Researcher: The target is an alpha/beta hydrolase from Chryseobacterium, possibly just one domain of it.

Its sequence is: MKKQIDSLMKKGIKAGNITVVGTSQGGYIAQYVSYYEKNPQLKFVFIGATFKDDSPEKDKNFRLYGRILSITEKSDDGHVPLSQEQRFIRSDIKEFKEIELNTGLNHGFLFKALNDWIIPAKDWASRN

The starting design, an 80-residue minibinder, is: SSPIIVYLFDSEYGKLYKFKIERSGGKVKITPSESSDGKINLSESEALVELLKKLYDDTPDDDDEGDWKVLIVIAVIDSL

Folding the sequences together gives this model.
Amino acid sequence: MKKQIDSLMKKGIKAGNITVVGTSQGGYIAQYVSYYEKNPQLKFVFIGATFKDDSPEKDKNFRLYGRILSITEKSDDGHVPLSQEQRFIRSDIKEFKEIELNTGLNHGFLFKALNDWIIPAKDWASRN
Amino acid sequence: SSPIIVYLFDSEYGKLYKFKIERSGGKVKITPSESSDGKINLSESEALVELLKKLYDDTPDDDDEGDWKVLIVIAVIDSL
Repeated sequence: MKKQIDSLMKKGIKAGNITVVGTSQGGYIAQYVSYYEKNPQLKFVFIGATFKDDSPEKDKNFRLYGRILSITEKSDDGHVPLSQEQRFIRSDIKEFKEIELNTGLNHGFLFKALNDWIIPAKDWASRN
Repeated sequence: SSPIIVYLFDSEYGKLYKFKIERSGGKVKITPSESSDGKINLSESEALVELLKKLYDDTPDDDDEGDWKVLIVIAVIDSL
């Protein structure tokens, strides 16, 4: 993914017009894209992807970059609010929004076209 | 016209798909673009289709500015 994003910017696409949405396993990948790109203007949406003692949290060198929306579901087993995690606290993110849903659908909330996560993700992608 | 370009990366199989979203006859049209990993029809992914439609409804029609929006979705595709 890093090579694709770098290619888009070389073609003149502004970083602020690029949004990376990662769900579940894709959210782990999206967090590492944030870390490797190190670009504060790129936008990210992490959905159902921040869990206790996961790999980004165990890596003390890991830093998040960019403009971040984090969406979690309260009933999703093992979820943690990103704002409480060291990976976030040490990263000094300037533009951040956190949403904790309470649908009762556990991790399965991602399998449904719910406005509860779709609208916030769309709003984040639409920002300048 | 400033279309929305979408990359969909299937994290399970490492396959990358590319789409273009534009207006056609007053409707939103999702058109597969050439991809090194082939083409896929997204019409059955209810969640992704709804996200793309809502994003496109928020995108200004003024394409003289030339600023494309790019959405990169990283997921196991069947989970969408």

Where does it sit?

Modeller: Binder strand 4 pairs with the target strand running through T19 and V21, while binder helix 1 lies along the target's C-terminal helix. All structures and outcomes here are computed by a structure prediction model, not measured.

Researcher: Each mutant is compared with the parent sequence, the best design so far. What about E12R, E50L and L80W? Binder E12 and L80 graze target Q25 and T23, and E50 rests on target I118.

Modeller: This mutant is far less likely to bind, by the model. It has no reliable placement, so no single replacement can be blamed.

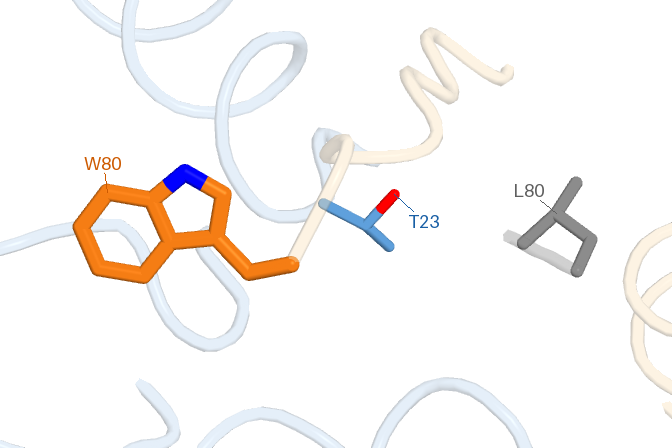
L80W near target T23, overlaid on the parent's pose, with the old side chain gray, the new orange and target residues blue. These views use one predicted model apiece and draw its polar contacts as dashes; a bond that most other predictions lack is treated as absent in the text.

Researcher: And S11V, D58A and L71K? S11 hydrogen-bonds to target Q25, D58 forms a salt bridge with target K122, and L71 lies against target T19.

Modeller: Binding is predicted to be much less likely, and the docking is uncertain. Losing the bridge or putting charge on the pairing strand could each contribute.

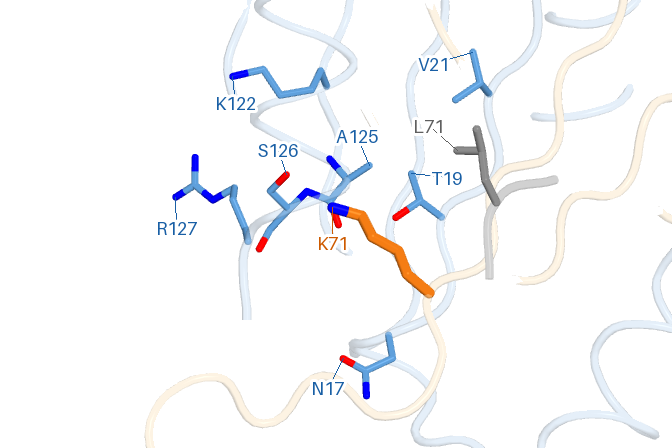
L71K overlaid on the parent's pose, near target T19, V21 and A125.

Researcher: K69M alone? That loop lysine sits near target K43, another positive charge.

Modeller: The model rates it less likely to bind and cannot place it reliably. Removing a possible repulsion is evidently not enough.

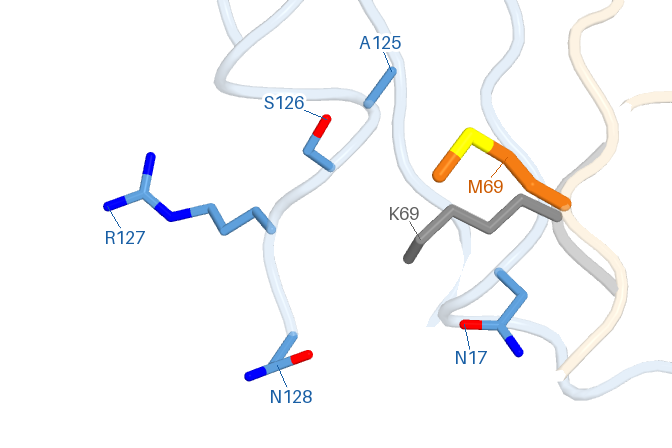
K69M beside target N17 and A125 through N128.

Researcher: How about K69Q, I74A and L80I? K69 neighbours target K43, L80 grazes target T23, and I74 nestles among target V20, G26, I29 and A30.

Modeller: The predicted chance of binding falls steeply, with no dependable arrangement. Alanine would leave that hydrophobic pocket underfilled, though it is not tested alone.

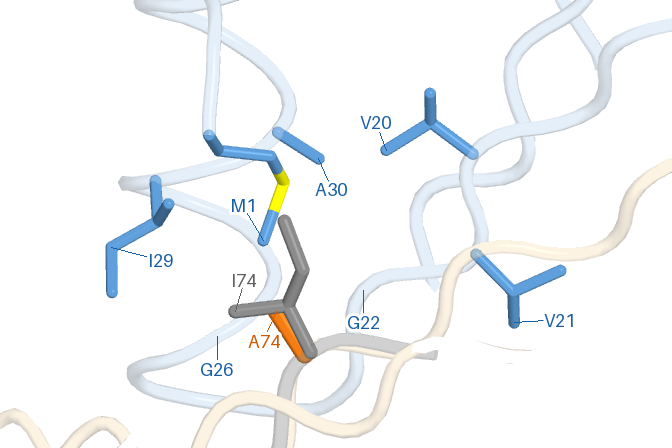
I74A among target V20, G26, I29 and A30.

Researcher: W68N? This loop tryptophan only brushes target I13 and N17.

Modeller: It is far more likely to bind, by the model, and becomes the parent sequence. Asparagine brushes the same residues, while binder K18 gains a hydrogen bond to target Q4 and V70 loses its packing on target I13. Perhaps a small polar residue suits this loop better than a bulky ring with little to lie against.

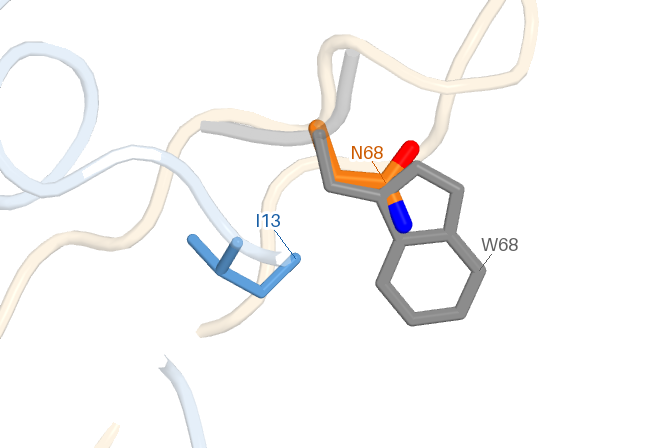
W68N beside target I13.

Researcher: What of D58Y, D67S and N68H? The aspartates form salt bridges with target K122 and K14 respectively, and N68 skims target I13 and N17.

Modeller: The model finds binding far less likely and settles on no clear complex. Neither new residue at 58 or 67 can balance a lysine's charge, which may matter.

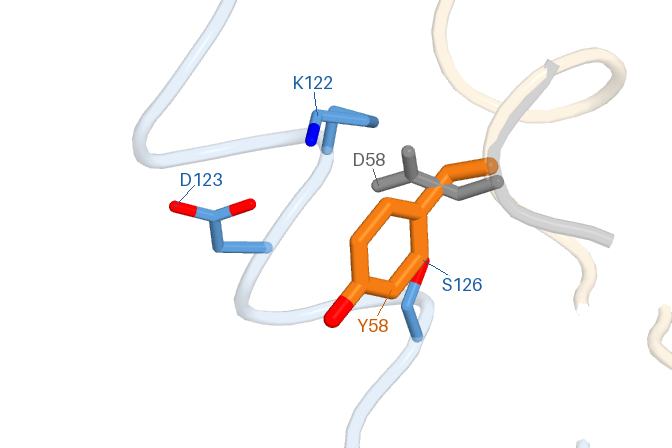
D58Y near target K122, D123 and S126.

Researcher: S11V, L55I and D58A? S11 now lightly touches target Q25, G26 and I29, L55 rests on target A125 and S126, and D58 pairs with target K122.

Modeller: This one is less likely to bind, by the model. V11 gains packing on target I29, but I55 shifts toward target K122, the salt bridge goes, and binder A47 and L51 lose contacts. A less well seated helix may outweigh the gain.

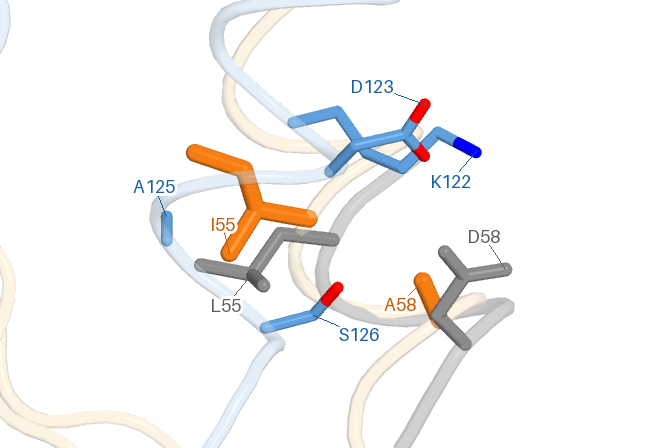
D58A and L55I facing target K122, D123, A125 and S126.

Researcher: Y7Q, D67S and L80V? Y7 lies on target Q4 and L8, D67 pairs with target K14, and L80 grazes target T23, L110 and W117.

Modeller: Predicted binding becomes much less likely. Q7 makes only glancing contact, and S67 and V80 keep no lasting contact, so the loss may be spread over several places.

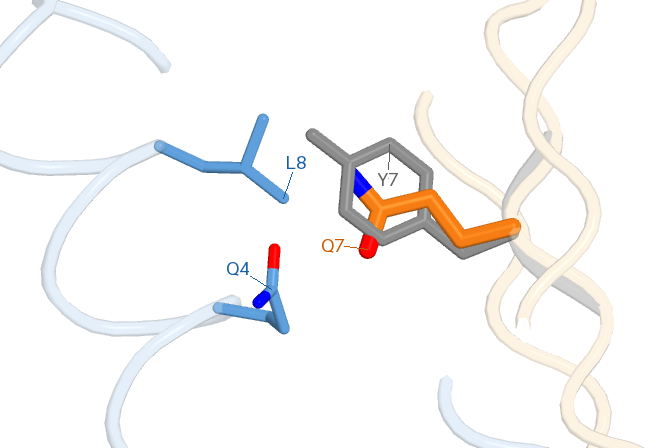
Y7Q beside target Q4 and L8.

Researcher: V73A alone? The valine, in strand 4, hardly meets target V21.

Modeller: The mutant is far less likely to bind, by the model, and its position is unresolved. So light a contact does not explain that. Valine favors strands more than alanine does and may support the binder's own sheet.

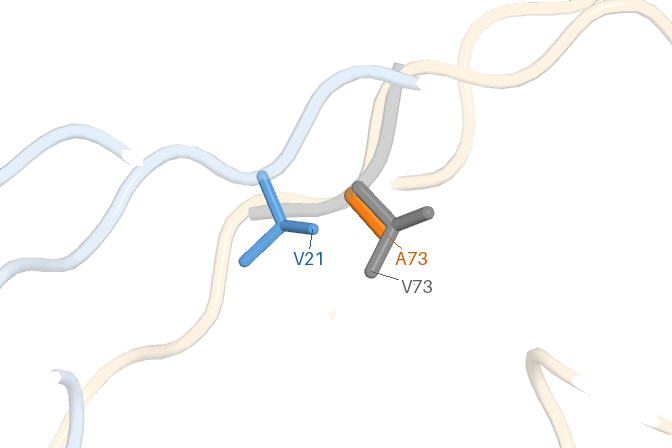
V73A beside target V21.

Researcher: Y7E, F9Y and S11V? Y7 covers target Q4 and L8, F9 leans on target M1, and S11 skims target Q25, G26 and I29.

Modeller: By the model this is more likely to bind, and all three carry forward into the parent sequence. E7 makes little contact, Y9 stays on target M1, and V11 meets target I29. Binder L80 also settles onto target W117, and K69 hydrogen-bonds to target N17. Added hydrophobic contact may help, but the credit cannot be divided.

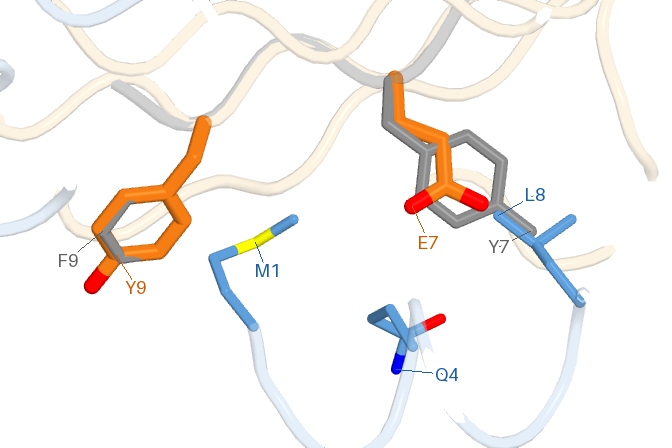
Y7E and F9Y near target M1, Q4 and L8.

Researcher: L80V, with that terminal leucine now against target W117?

Modeller: The model makes binding far less likely. Valine holds no lasting contact, binder S79 leaves target F111, and A47 leaves target A113. Leucine's extra reach probably anchors the tail on this aromatic patch.

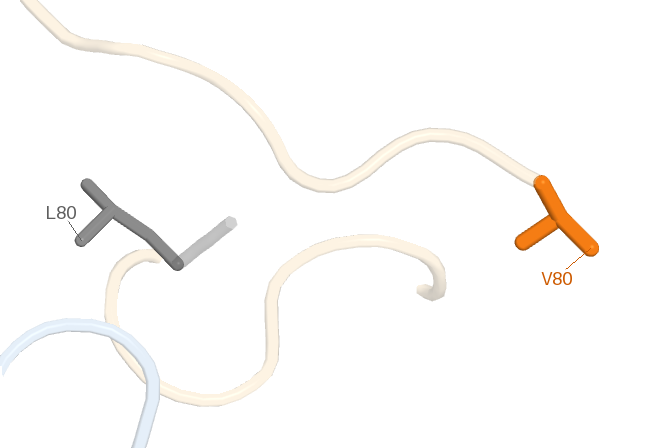
L80V with the parent overlaid on the mutant's pose, and no target residue close enough to draw.

Researcher: K69S, V70T and I74M? K69 hydrogen-bonds to target N17 and the target's C-terminal residues, V70 pairs with the target strand and touches its I18, and I74 fills the pocket by target V20.

Modeller: This mutant is much less likely to bind in the prediction, which offers no trustworthy placement. Polar threonine and flexible methionine may fit these hydrophobic spots poorly.

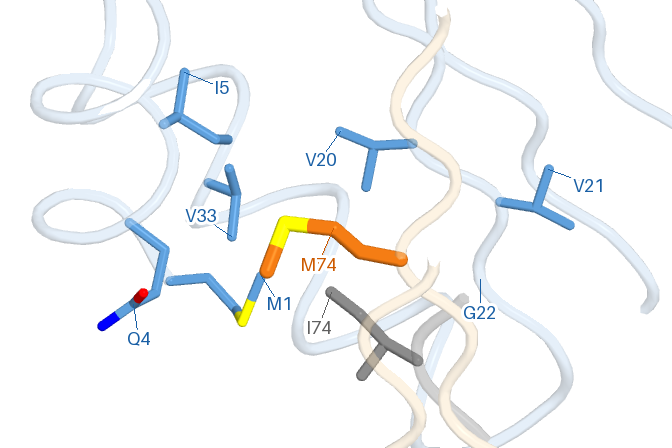
I74M overlaid on the parent's pose, near target M1, I5, V20 and V33.

Researcher: E7Y, I74T and A75N? E7 brushes target M1, Q4 and L8, I74 occupies its pocket, and A75 grazes target T23 and G26.

Modeller: Far less likely to bind, by the model. Y7 regains target Q4 and L8, and N75 stays peripheral. T74 keeps the strand pairing and hydrogen-bonds to target G26, but loses target V20, I29 and A30. Polar bonding seems a poor exchange for that packing.

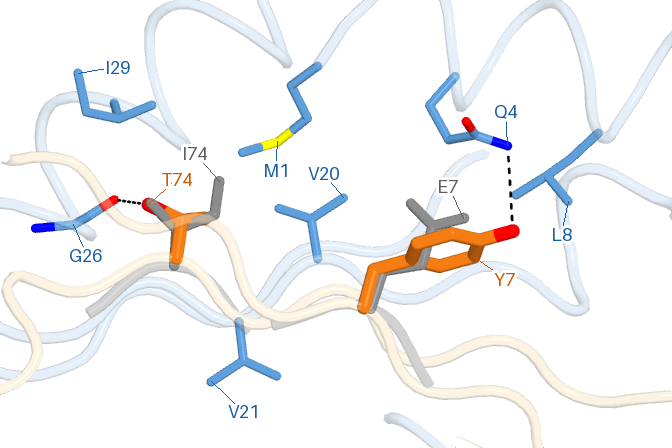
I74T and E7Y with target Q4, L8, V20, G26 and I29.

Researcher: Y13D? This loop tyrosine has no persistent contact with the target.

Modeller: The predicted likelihood of binding drops sharply. Aspartate has none either, but binder L80 comes off target W117, while E7 and V11 gain contacts. The effect looks indirect, perhaps through the binder's shape.

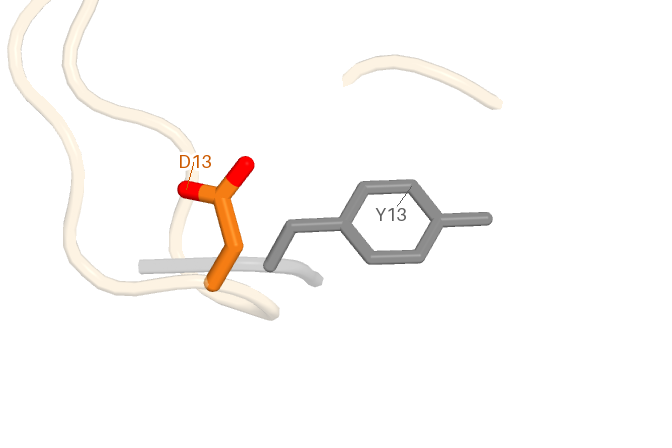
Y13D, with no target residue close enough to draw.

Researcher: A47L, L51I and L71N? A47 sits against target A113 and W117, L51 against target I118, A121 and K122, and L71 skims target T19, V21 and A125.

Modeller: The model considers it far less likely to bind and gives no firm docking. Leucine may crowd the spot alanine fits, and asparagine may weaken the strand.

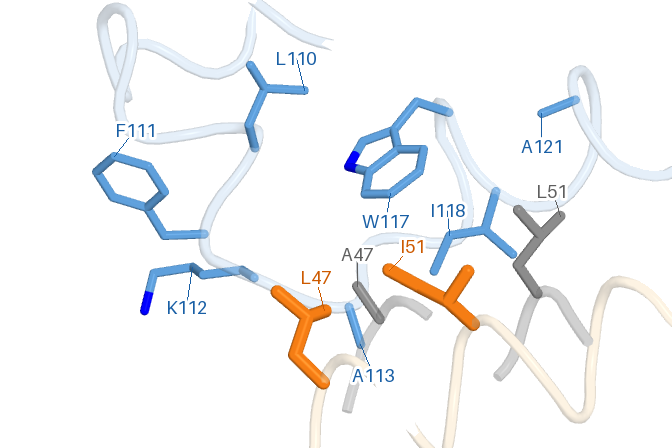
A47L and L51I overlaid on the parent's pose, facing target A113, W117, I118 and A121.

Researcher: L8V, R23D and V73A? Binder L8 and R23 keep no regular target contact, and V73 grazes target V21.

Modeller: Again binding is much less likely, by the model. Those contacts stay as they were, but L80 loses target W117. V73A was already unfavorable alone, so it may be responsible.

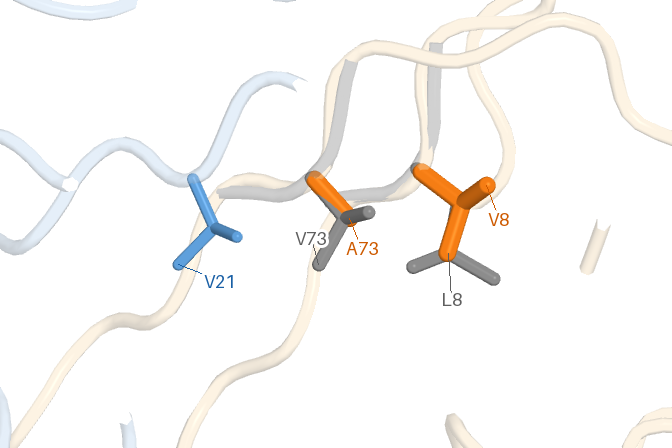
V73A and L8V, with target V21.

Researcher: K69V? The lysine hydrogen-bonds to target N17, N128 and the backbone of S126 and R127, close to target K43.

Modeller: It is about as likely to bind, by the model, so the parent sequence stays. Valine only brushes target N17 and A125, while binder L55 and V70 gain packing. The hydrogen bonds appear dispensable, though methionine's poorer result in the starting design warns against assuming anything fits.

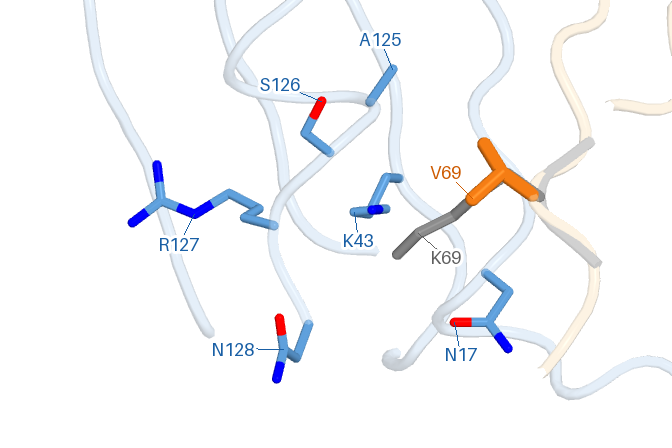
K69V near target N17, K43 and A125 through N128.

Researcher: K54P, N68L and I74V? K54 lies along target I119 and K122, N68 skims target I13 and N17, and I74 sits in the pocket by target V20.

Modeller: Binding is predicted to be far less likely, and the complex is ill defined. Proline could break helix 1 and valine could underfill the pocket, but the effects are inseparable.

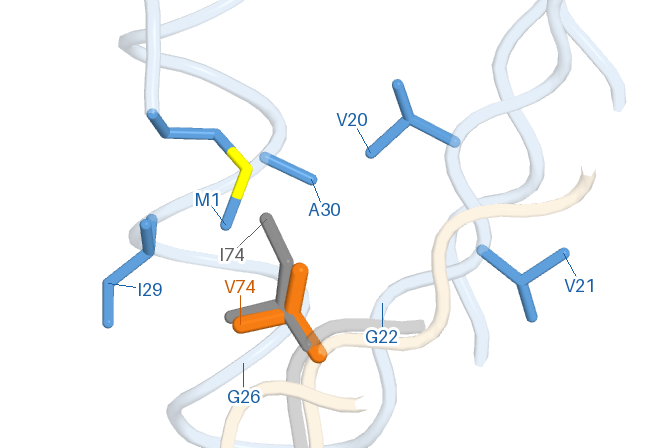
I74V among target V20, G26, I29 and A30.

Researcher: L16N, I72L and I74T? L16 touches target Q4, I72 lies against target M1, I5 and V20, and I74 is in its pocket.

Modeller: This mutant is far less likely to bind, by the model. N16 lets go of target Q4, while L72 preserves the old contacts. T74 again loses target V20 and A30, suggesting it is too small and polar.

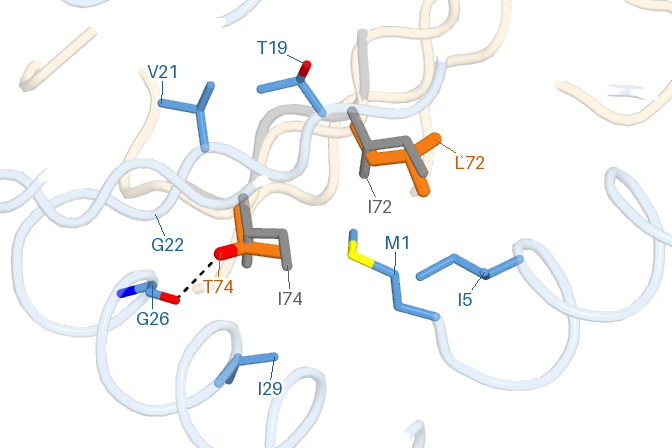
I74T and I72L near target M1, I5, G26 and I29.

Researcher: Which design is best overall?

Modeller: The one carrying W68N, Y7E, F9Y and S11V. Its interface is confidently predicted, and by the model it is far more likely to bind than the start.

Its sequence is: SSPIIVELYDVEYGKLYKFKIERSGGKVKITPSESSDGKINLSESEALVELLKKLYDDTPDDDDEGDNKVLIVIAVIDSL

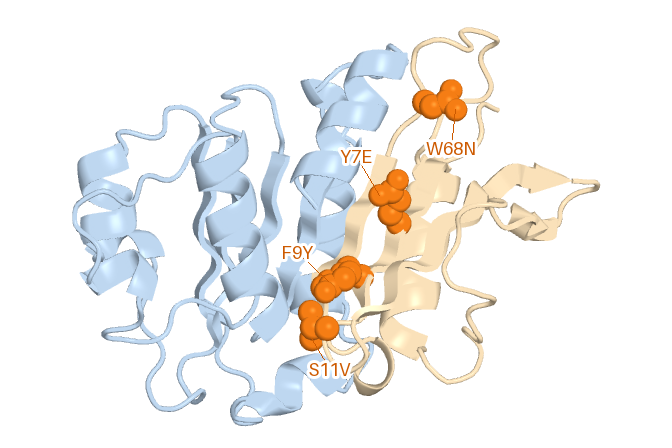
The final complex, target pale blue and binder pale orange, with side chains that differ from the start as orange spheres.

Researcher: What does this target want from a binder?

Modeller: The predictions favor a strand that pairs with the target's through binder V70, I72 and I74, with hydrophobic side chains against target I18, I5, V20 and I29. Every mutant altering I74 fares badly, though always with other replacements. Along the target's C-terminal helix, they favor small A47, leucines at 51 and 55, and D58 opposite target K122, with D67 meeting target K14 nearby; this support also comes from combined changes.

Single replacements give firmer guidance: leucine rather than valine at 80 to reach target W117, asparagine rather than tryptophan at 68, and keeping V73 and Y13 despite their scant contact. Position 69 accepts lysine or valine. The predictions argue against shortening hydrophobic anchors, putting polar residues on the pairing strand, or assuming that a residue off the interface is free to change.